# Substitutions in a nanobody designed against a HicA family toxin

The target was a HicA family toxin from a type II toxin-antitoxin system. Its site combined charged and nonpolar helical residues with adjoining loops.

Target: MSKLPRGIRREKVIKAFKRAGWKVRPTRKGKRHTVMVKEGEQAILSIPRHKVIKPGTLRRLLEDAGLTIEEFLELCR

Starting nanobody: QLQLVESGGGLVQAGGSMRLSCAASRNIYRYLMGWHRQAPGKQRELVAKIFLERTDYADSVKGRFTISRDNTKNTVYLQMNSLKVEDTAVYYCAAEDPRYNLSYWGQGTQVTVSS

Predicted structure:
């Protein structure tokens, strides 16, 4: 039974999504969120600039990315 | 339920190259696929693994071996270059489904590197 981490560093979250095939989309100067896209996916990931990503935000990102928590944790190893 | 069949093993001279294939009975994109090997008298060791866009390699093979996947053919490959006598082993394909903690293994294929 896997649980969401209570808080996870932003850079680790971005790295895990890159390992799942998501890429950072170039954004205009001054944008607060990092946007990630994946070829063949209509959803986008909007990752806030906070140093630590809260569990509620991570849950929403995983749902948008189509990943289970177990898959995400494997990508973090 | 998931069947894995390795092929491509055999005898090769040191310095040579060989490609192993692992054919899966169904789509493997959401599986952690890996190659393991077991030399005589030694414990089985992970050689390479692939999950989604992430690959990882044992230090002993880094730069010489490449794992890859063709999802349209449900097949995982291990390209082995610059082979050494110490690469001699039975190579096993493995699949893990992290969503359900299920693991599957092939029967193995022998790779023998002669000096």
């Amino acid at each position: 039974m896997s649980k969401l981490p209570r808080g996870i560093r932003r850079e680790k979250v971005i790295k895990a999504f890159k390992r799942a095939g998501w890429k950072v989309r170039p954004t205009r100067k001054g944008k607060r969120h990092t946007v990630m896209v994946k070829e063949g996916e209509q959803a986008i990931l909007s990752i806030p600039r906070h140093k630590v990503i809260k569990p509620g935000t991570l849950r929403r990102l995983l749902e948008d990315a189509g990943l289970t928590i177990e898959e995400f944790l494997e990508l973090c190893r | 339920q998931l069947q894995l069949v390795e092929s491509g093993g055999g005898l090769v001279q040191a310095g040579g190259s060989m490609r192993l294939s692992c054919a899966a009975s169904r789509n493997i994109y959401r599986y952690l696929m890996g190659w393991h090997r077991q030399a005589p008298g030694k414990q089985r060791e992970l050689v390479a693994k692939i999950f989604l866009e992430r690959t990882d390699y044992a230090d002993s093979v880094k730069g010489r071996f490449t794992i890859s996947r063709d999802n349209t053919k449900n097949t995982v490959y291990l390209q082995m270059n610059s082979l050494k006598v110490e690469d001699t082993a039975v190579y096993y394909c493995a699949a893990e489904d992290p969503r359900y903690n299920l693991s599957y293994w092939g029967q193995g294929t022998q790779v023998t590197v002669s000096s």

On the target, acidic Glu71 and Glu74 lay near nonpolar Ala20 and Leu75 and basic Arg19 and Arg77. Numbering is sequential along each chain, not by antibody convention. Binding was never measured; all structures and outcomes were computed predictions.

## Design 1: Arg54 to Glu

With Arg54 to Glu in the binder's CDR2, predicted affinity fell sharply. Arginine had hydrogen-bonded to the backbone of target Glu74, Leu75 and Arg77, despite lying near the similarly charged Arg19. The variant could not be placed reliably, perhaps because a carboxylate is poorly suited to facing backbone carbonyls.

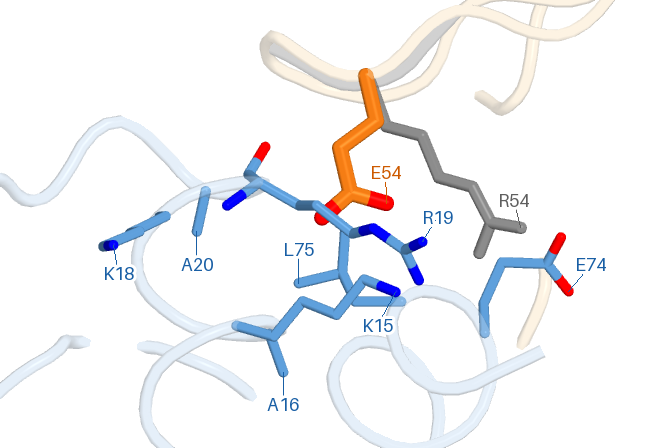
Arg54 (gray) to Glu (orange), superposed on the earlier pose, with target residues (blue) including Arg19, Glu74 and Leu75. These views use one predicted model apiece and draw its polar contacts as dashes; the text goes by what most predictions agree on, which may be fewer bonds.

## Design 2: Pro98 to Leu

Introduced into CDR3, Pro98 to Leu improved predicted affinity. Proline had rested against target Glu71; leucine also reached Glu74, probably covering more of the glutamates' nonpolar stems. Although binder Arg54 lost its hydrogen bond to Glu74, this became the working design, the basis for further substitutions.

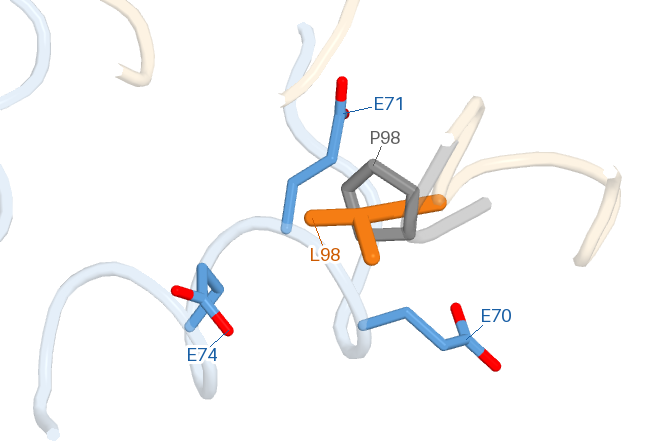
Pro98 to Leu beside target Glu70, Glu71 and Glu74.

## Design 3: Arg30 to Asp

CDR1 received one substitution, Arg30 to Asp. The outcome was a steep decline in modelled binding. Arginine had formed a salt bridge with target Glu71 and a hydrogen bond to the Gly66 backbone. Aspartate, which would be expected to repel Glu71, gave no dependable complex.

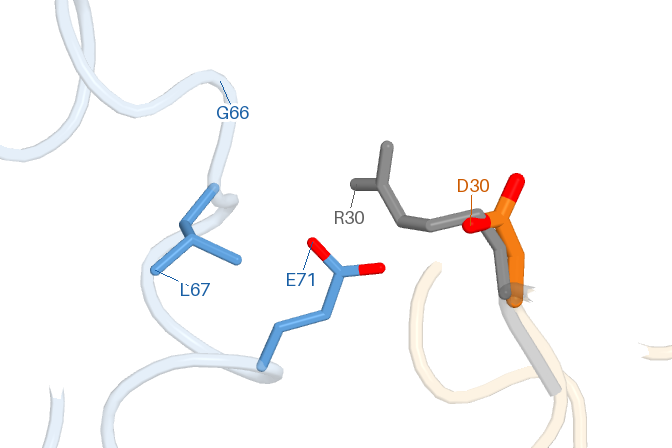
Arg30 to Asp beside target Gly66, Leu67 and Glu71.

## Design 4: Arg30 to Ser

With Arg30 to Ser, computed affinity dropped greatly, and the binder's placement became uncertain. Serine is neutral and short, suggesting that losing arginine's links to target Glu71 and Gly66 was costly even without charge repulsion.

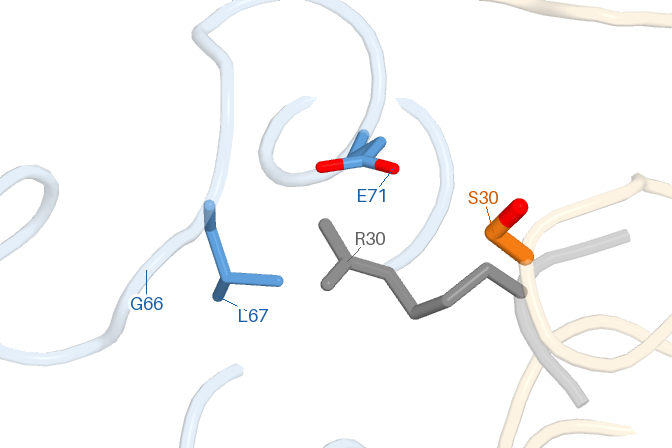
Arg30 to Ser beside target Gly66, Leu67 and Glu71.

## Design 5: Phe51 to Ile

Placed in CDR2, Phe51 to Ile compromised predicted affinity. The ring had spanned target Glu71, Glu74 and Leu75, whereas isoleucine met only Glu74, and binder Leu98 exchanged contact with Glu71 for Glu70. The smaller, branched side chain apparently covered too little of the helix.

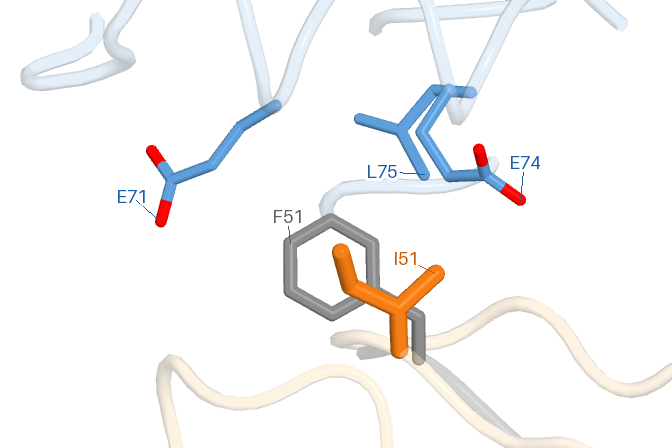
Phe51 to Ile beside target Glu71, Glu74 and Leu75.

## Design 6: Glu53 to Trp

Binder Glu53 was changed to Trp. Modelled binding declined severely. Glutamate had lain against target Arg19 and Gly21, with a main-chain hydrogen bond to the Arg19 backbone. No reliable pose emerged for tryptophan, whose bulk may have prevented this close approach.

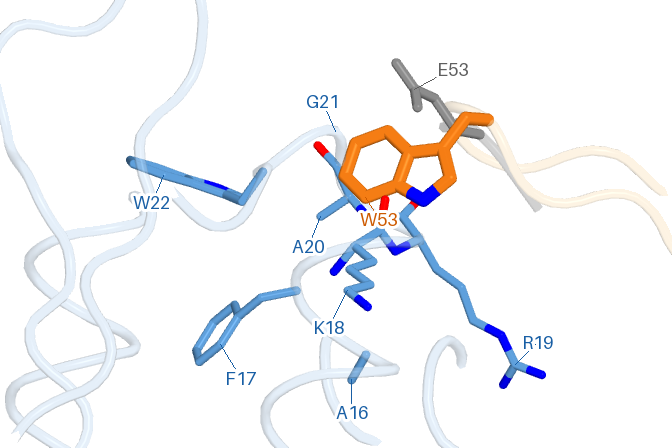
Glu53 to Trp, superposed on the earlier pose, near target Arg19, Ala20 and Gly21.

## Design 7: Leu52 to Gln

With Leu52 to Gln in CDR2, predicted affinity fell steeply. Glutamine kept leucine's contact with target Ala20 and added Leu75, while binder Arg54 lost its hydrogen bond to the Leu75 backbone. Burying a polar amide on this nonpolar patch was probably unfavorable.

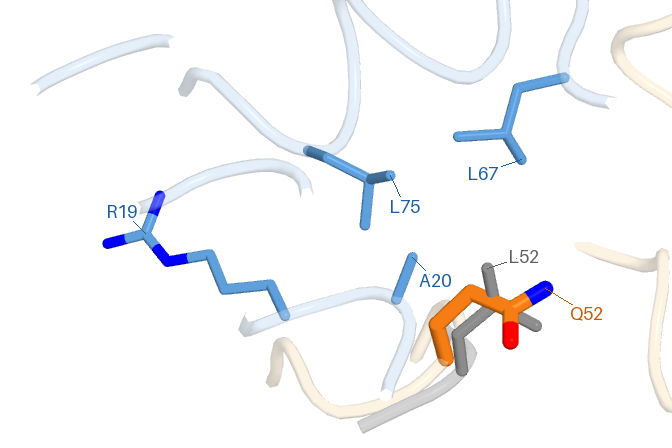
Leu52 to Gln beside target Arg19, Ala20, Leu67 and Leu75.

## Design 8: Leu32 to Phe and Arg99 to Asn

Introduced together, Leu32 to Phe in CDR1 and Arg99 to Asn in CDR3 severely compromised computed affinity. Leucine had contacted target Glu74, and arginine had lain against Thr68 and Glu71. The resulting pose was uncertain, and the two effects could not be separated.

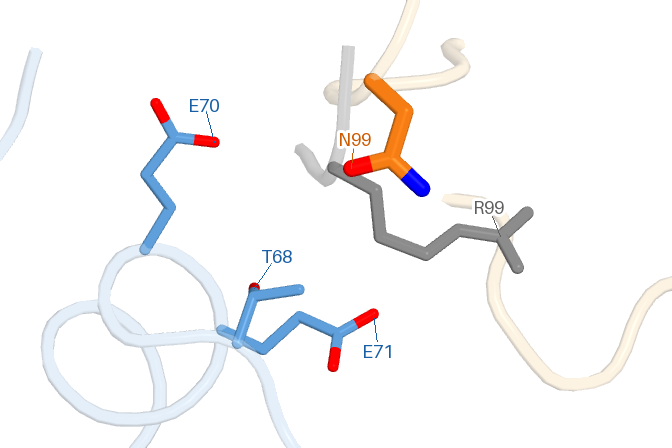
Arg99 to Asn beside target Thr68, Glu70 and Glu71.

## Design 9: Leu52 to Tyr and Arg54 to Leu

CDR2 received Leu52 to Tyr and Arg54 to Leu. Predicted binding was essentially unchanged, and neither was kept. Tyrosine extended beyond target Ala20 to Leu67 and Leu75. Leu54 still contacted Arg19 and Leu75 but lacked arginine's hydrogen bonds, and binder Glu53 left Gly21. Gains and losses may have balanced.

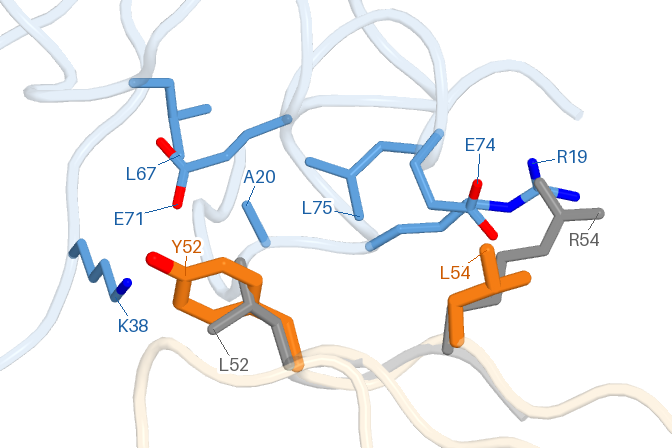
Leu52 to Tyr and Arg54 to Leu near target Arg19, Ala20, Leu67 and Leu75.

## Design 10: Lys49 to Thr and Phe51 to Val

With Lys49 to Thr and Phe51 to Val in CDR2, modelled affinity fell sharply, leaving no trustworthy pose. Threonine could not replace lysine's salt bridge to target Glu74, and valine presumably covered less helix than the ring had. Each substitution's share was unresolved.

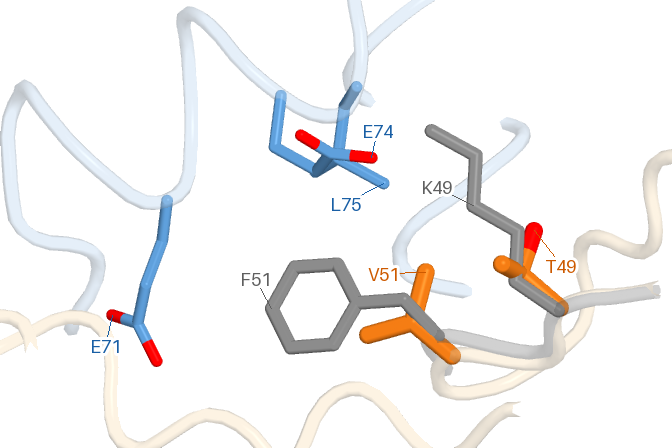
Lys49 to Thr and Phe51 to Val, superposed on the earlier pose, beside target Glu71, Glu74 and Leu75.

## Design 11: Leu32 to Arg

Introduced into CDR1, Leu32 to Arg lowered predicted affinity. Arginine preserved the packing against target Glu74 and added a salt bridge to it, while binder Glu53 lost contact with Gly21. Because binder Lys49 already paired with Glu74, a second cation may not have repaid its desolvation.

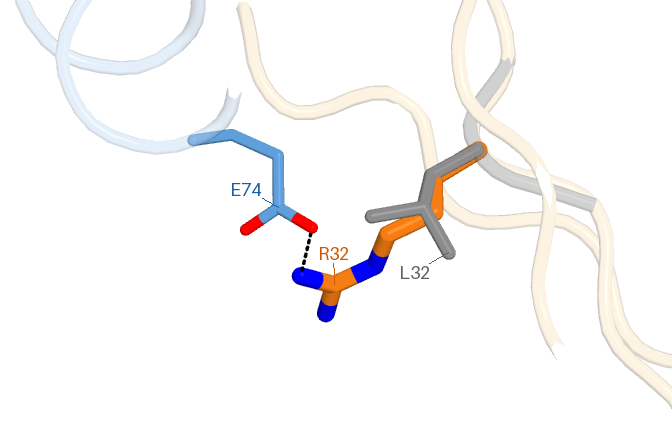
Leu32 to Arg beside target Glu74.

## Design 12: Arg54 to Gly

Binder Arg54 was changed to Gly. Computed binding improved, and this became the working design. Arginine's hydrogen bonds to target Leu75 and Arg77 gave way to a backbone-to-backbone bond with Arg19, which also gained a salt bridge to binder Asp56. Removing the long side chain plausibly opened access to Arg19.

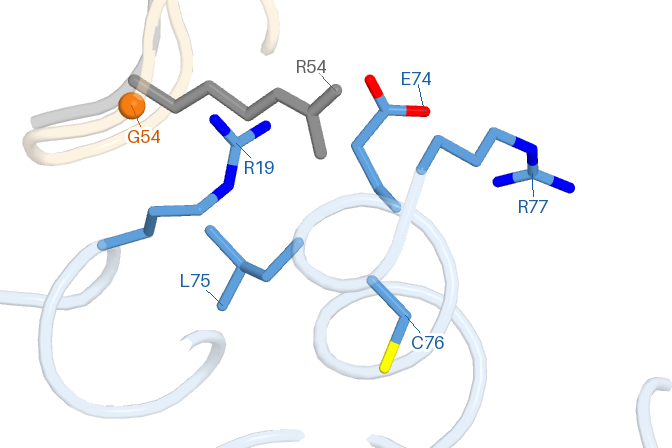
Arg54 to Gly near target Arg19, Leu75 and Arg77.

## Design 13: Arg30 to Trp

With Arg30 to Trp, predicted affinity dropped greatly, and the binder shifted on the target. Tryptophan lay against target Glu71 but formed neither the salt bridge nor the hydrogen bond to Gly66, suggesting that packing could not replace these polar contacts.

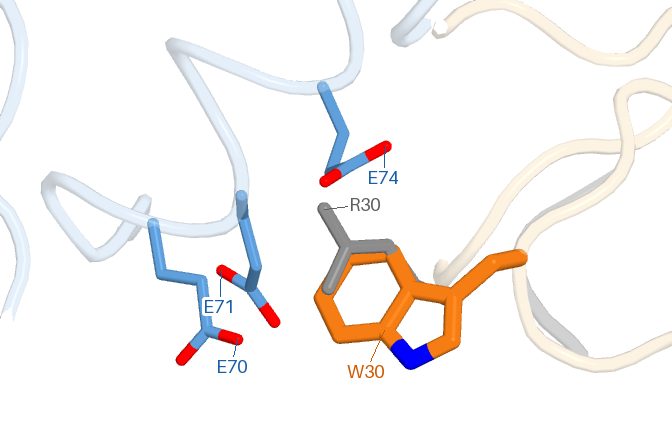
Arg30 to Trp, with the earlier binder superposed on the new pose, beside target Glu70, Glu71 and Glu74.

## Design 14: Tyr31 to Leu and Thr55 to Ile

Introduced together, Tyr31 to Leu in CDR1 and Thr55 to Ile in CDR2 improved modelled affinity, and both entered the working design. Neither residue at position 31 contacted the target consistently. The Thr55 backbone had hydrogen-bonded to target Arg19, which isoleucine only grazed. These contacts did not explain the gain.

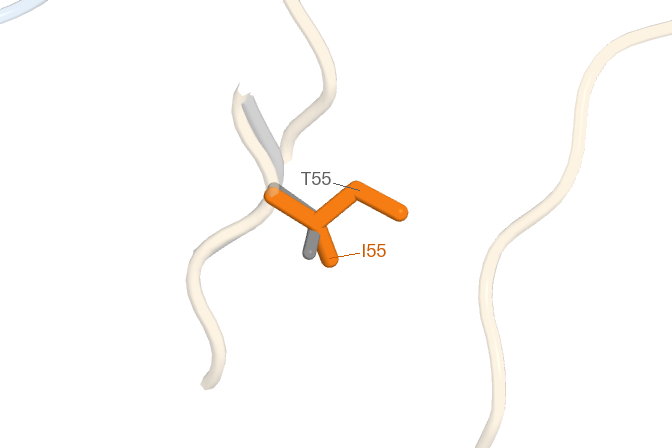
Thr55 to Ile, with no target residue near enough to draw.

## Design 15: Phe51 to Arg

Binder Phe51 was changed to Arg. The result was a large decline in predicted binding, with no well-defined complex. Although target Glu71 and Glu74 offered complementary charge, their stems and Leu75 seemed better suited to the flat, nonpolar ring.

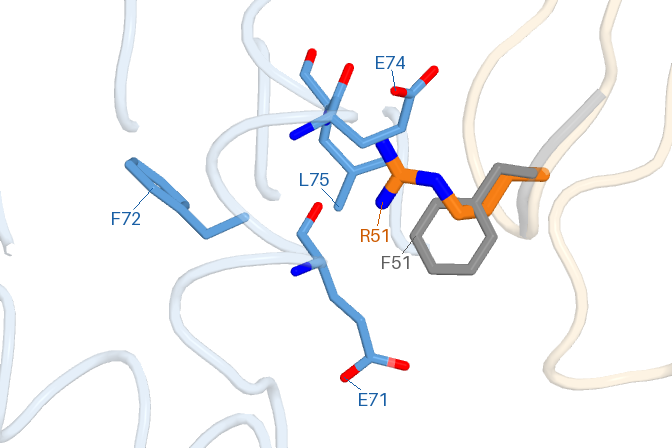
Phe51 to Arg, superposed on the earlier pose, near target Glu71, Glu74 and Leu75.

## Design 16: Leu52 to Tyr and Gly54 to Lys

With Leu52 to Tyr and Gly54 to Lys, computed affinity stayed about level, and the working design was retained. Tyrosine added contact with target Leu67, while lysine lay against Arg19, Leu75 and Arg77 and formed a salt bridge with Glu74. Possibly offsetting this, lysine brought positive charge near Arg19, which lost its bonds to binder positions 54 and 56, and binder Glu53 left Gly21.

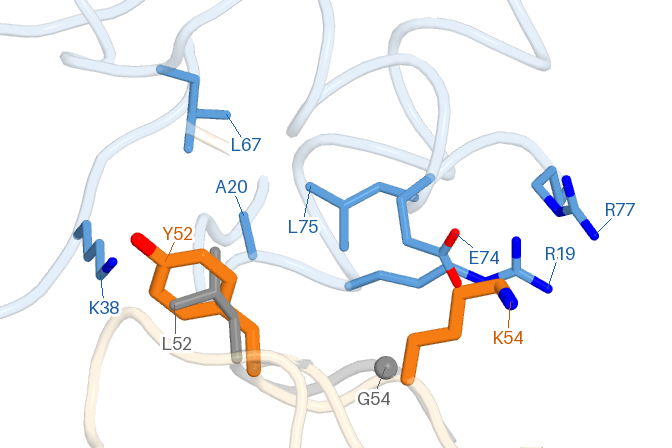
Leu52 to Tyr and Gly54 to Lys near target Arg19, Ala20, Leu67 and Glu74.

## Design 17: Phe51 to Gln and Asp56 to Gln

Introduced into CDR2, Phe51 to Gln and Asp56 to Gln greatly weakened predicted affinity, and the binder could not be positioned reliably. The pair removed both the ring covering the target helix and the charge paired with target Arg19; either loss could have contributed.

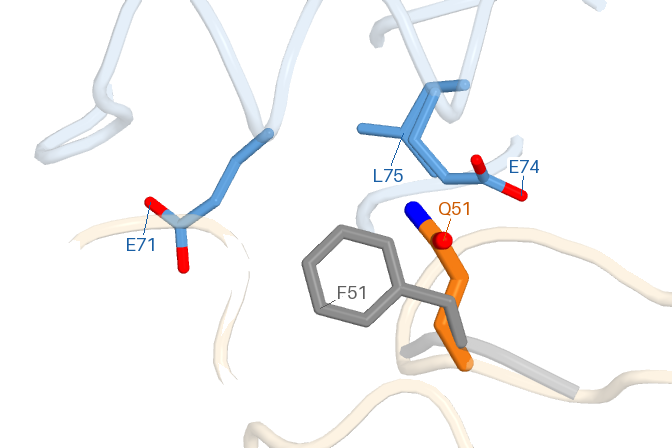
Phe51 to Gln, superposed on the earlier pose, beside target Glu71, Glu74 and Leu75.

## Final design and target preferences

Design 14 was the best overall, with predicted binding far stronger than the starting nanobody's. It carried Tyr31 to Leu, Arg54 to Gly, Thr55 to Ile and Pro98 to Leu.

Final nanobody: QLQLVESGGGLVQAGGSMRLSCAASRNIYRLLMGWHRQAPGKQRELVAKIFLEGIDYADSVKGRFTISRDNTKNTVYLQMNSLKVEDTAVYYCAAEDLRYNLSYWGQGTQVTVSS

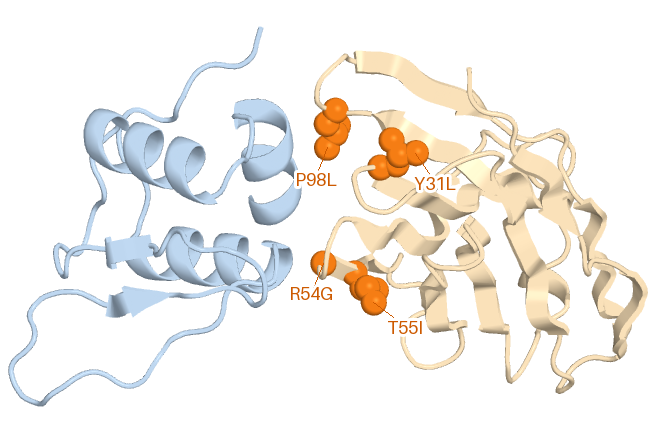
The final complex, with the target pale blue, the binder pale orange and substituted side chains as orange spheres.

The predictions favored meeting the target's acidic helix with both charge and nonpolar cover. Binder Arg30 paired with target Glu71, and Lys49 with Glu74, while binder Phe51, Leu32, Leu98 and Arg99 supplied packing. Arginine at 30 and the aromatic ring at 51 outperformed every replacement tried.

Around target Arg19 and Ala20, the predictions favored a hydrophobic residue at binder position 52, close backbone contact through Glu53 and Gly54, and an acidic partner at 56. Leucine and lysine at 54 were tolerated alongside Tyr52, without gain. The models disfavored glutamate at 54, tryptophan at 53, a polar amide at 52, and arginine in place of nonpolar packing at 32 or 51.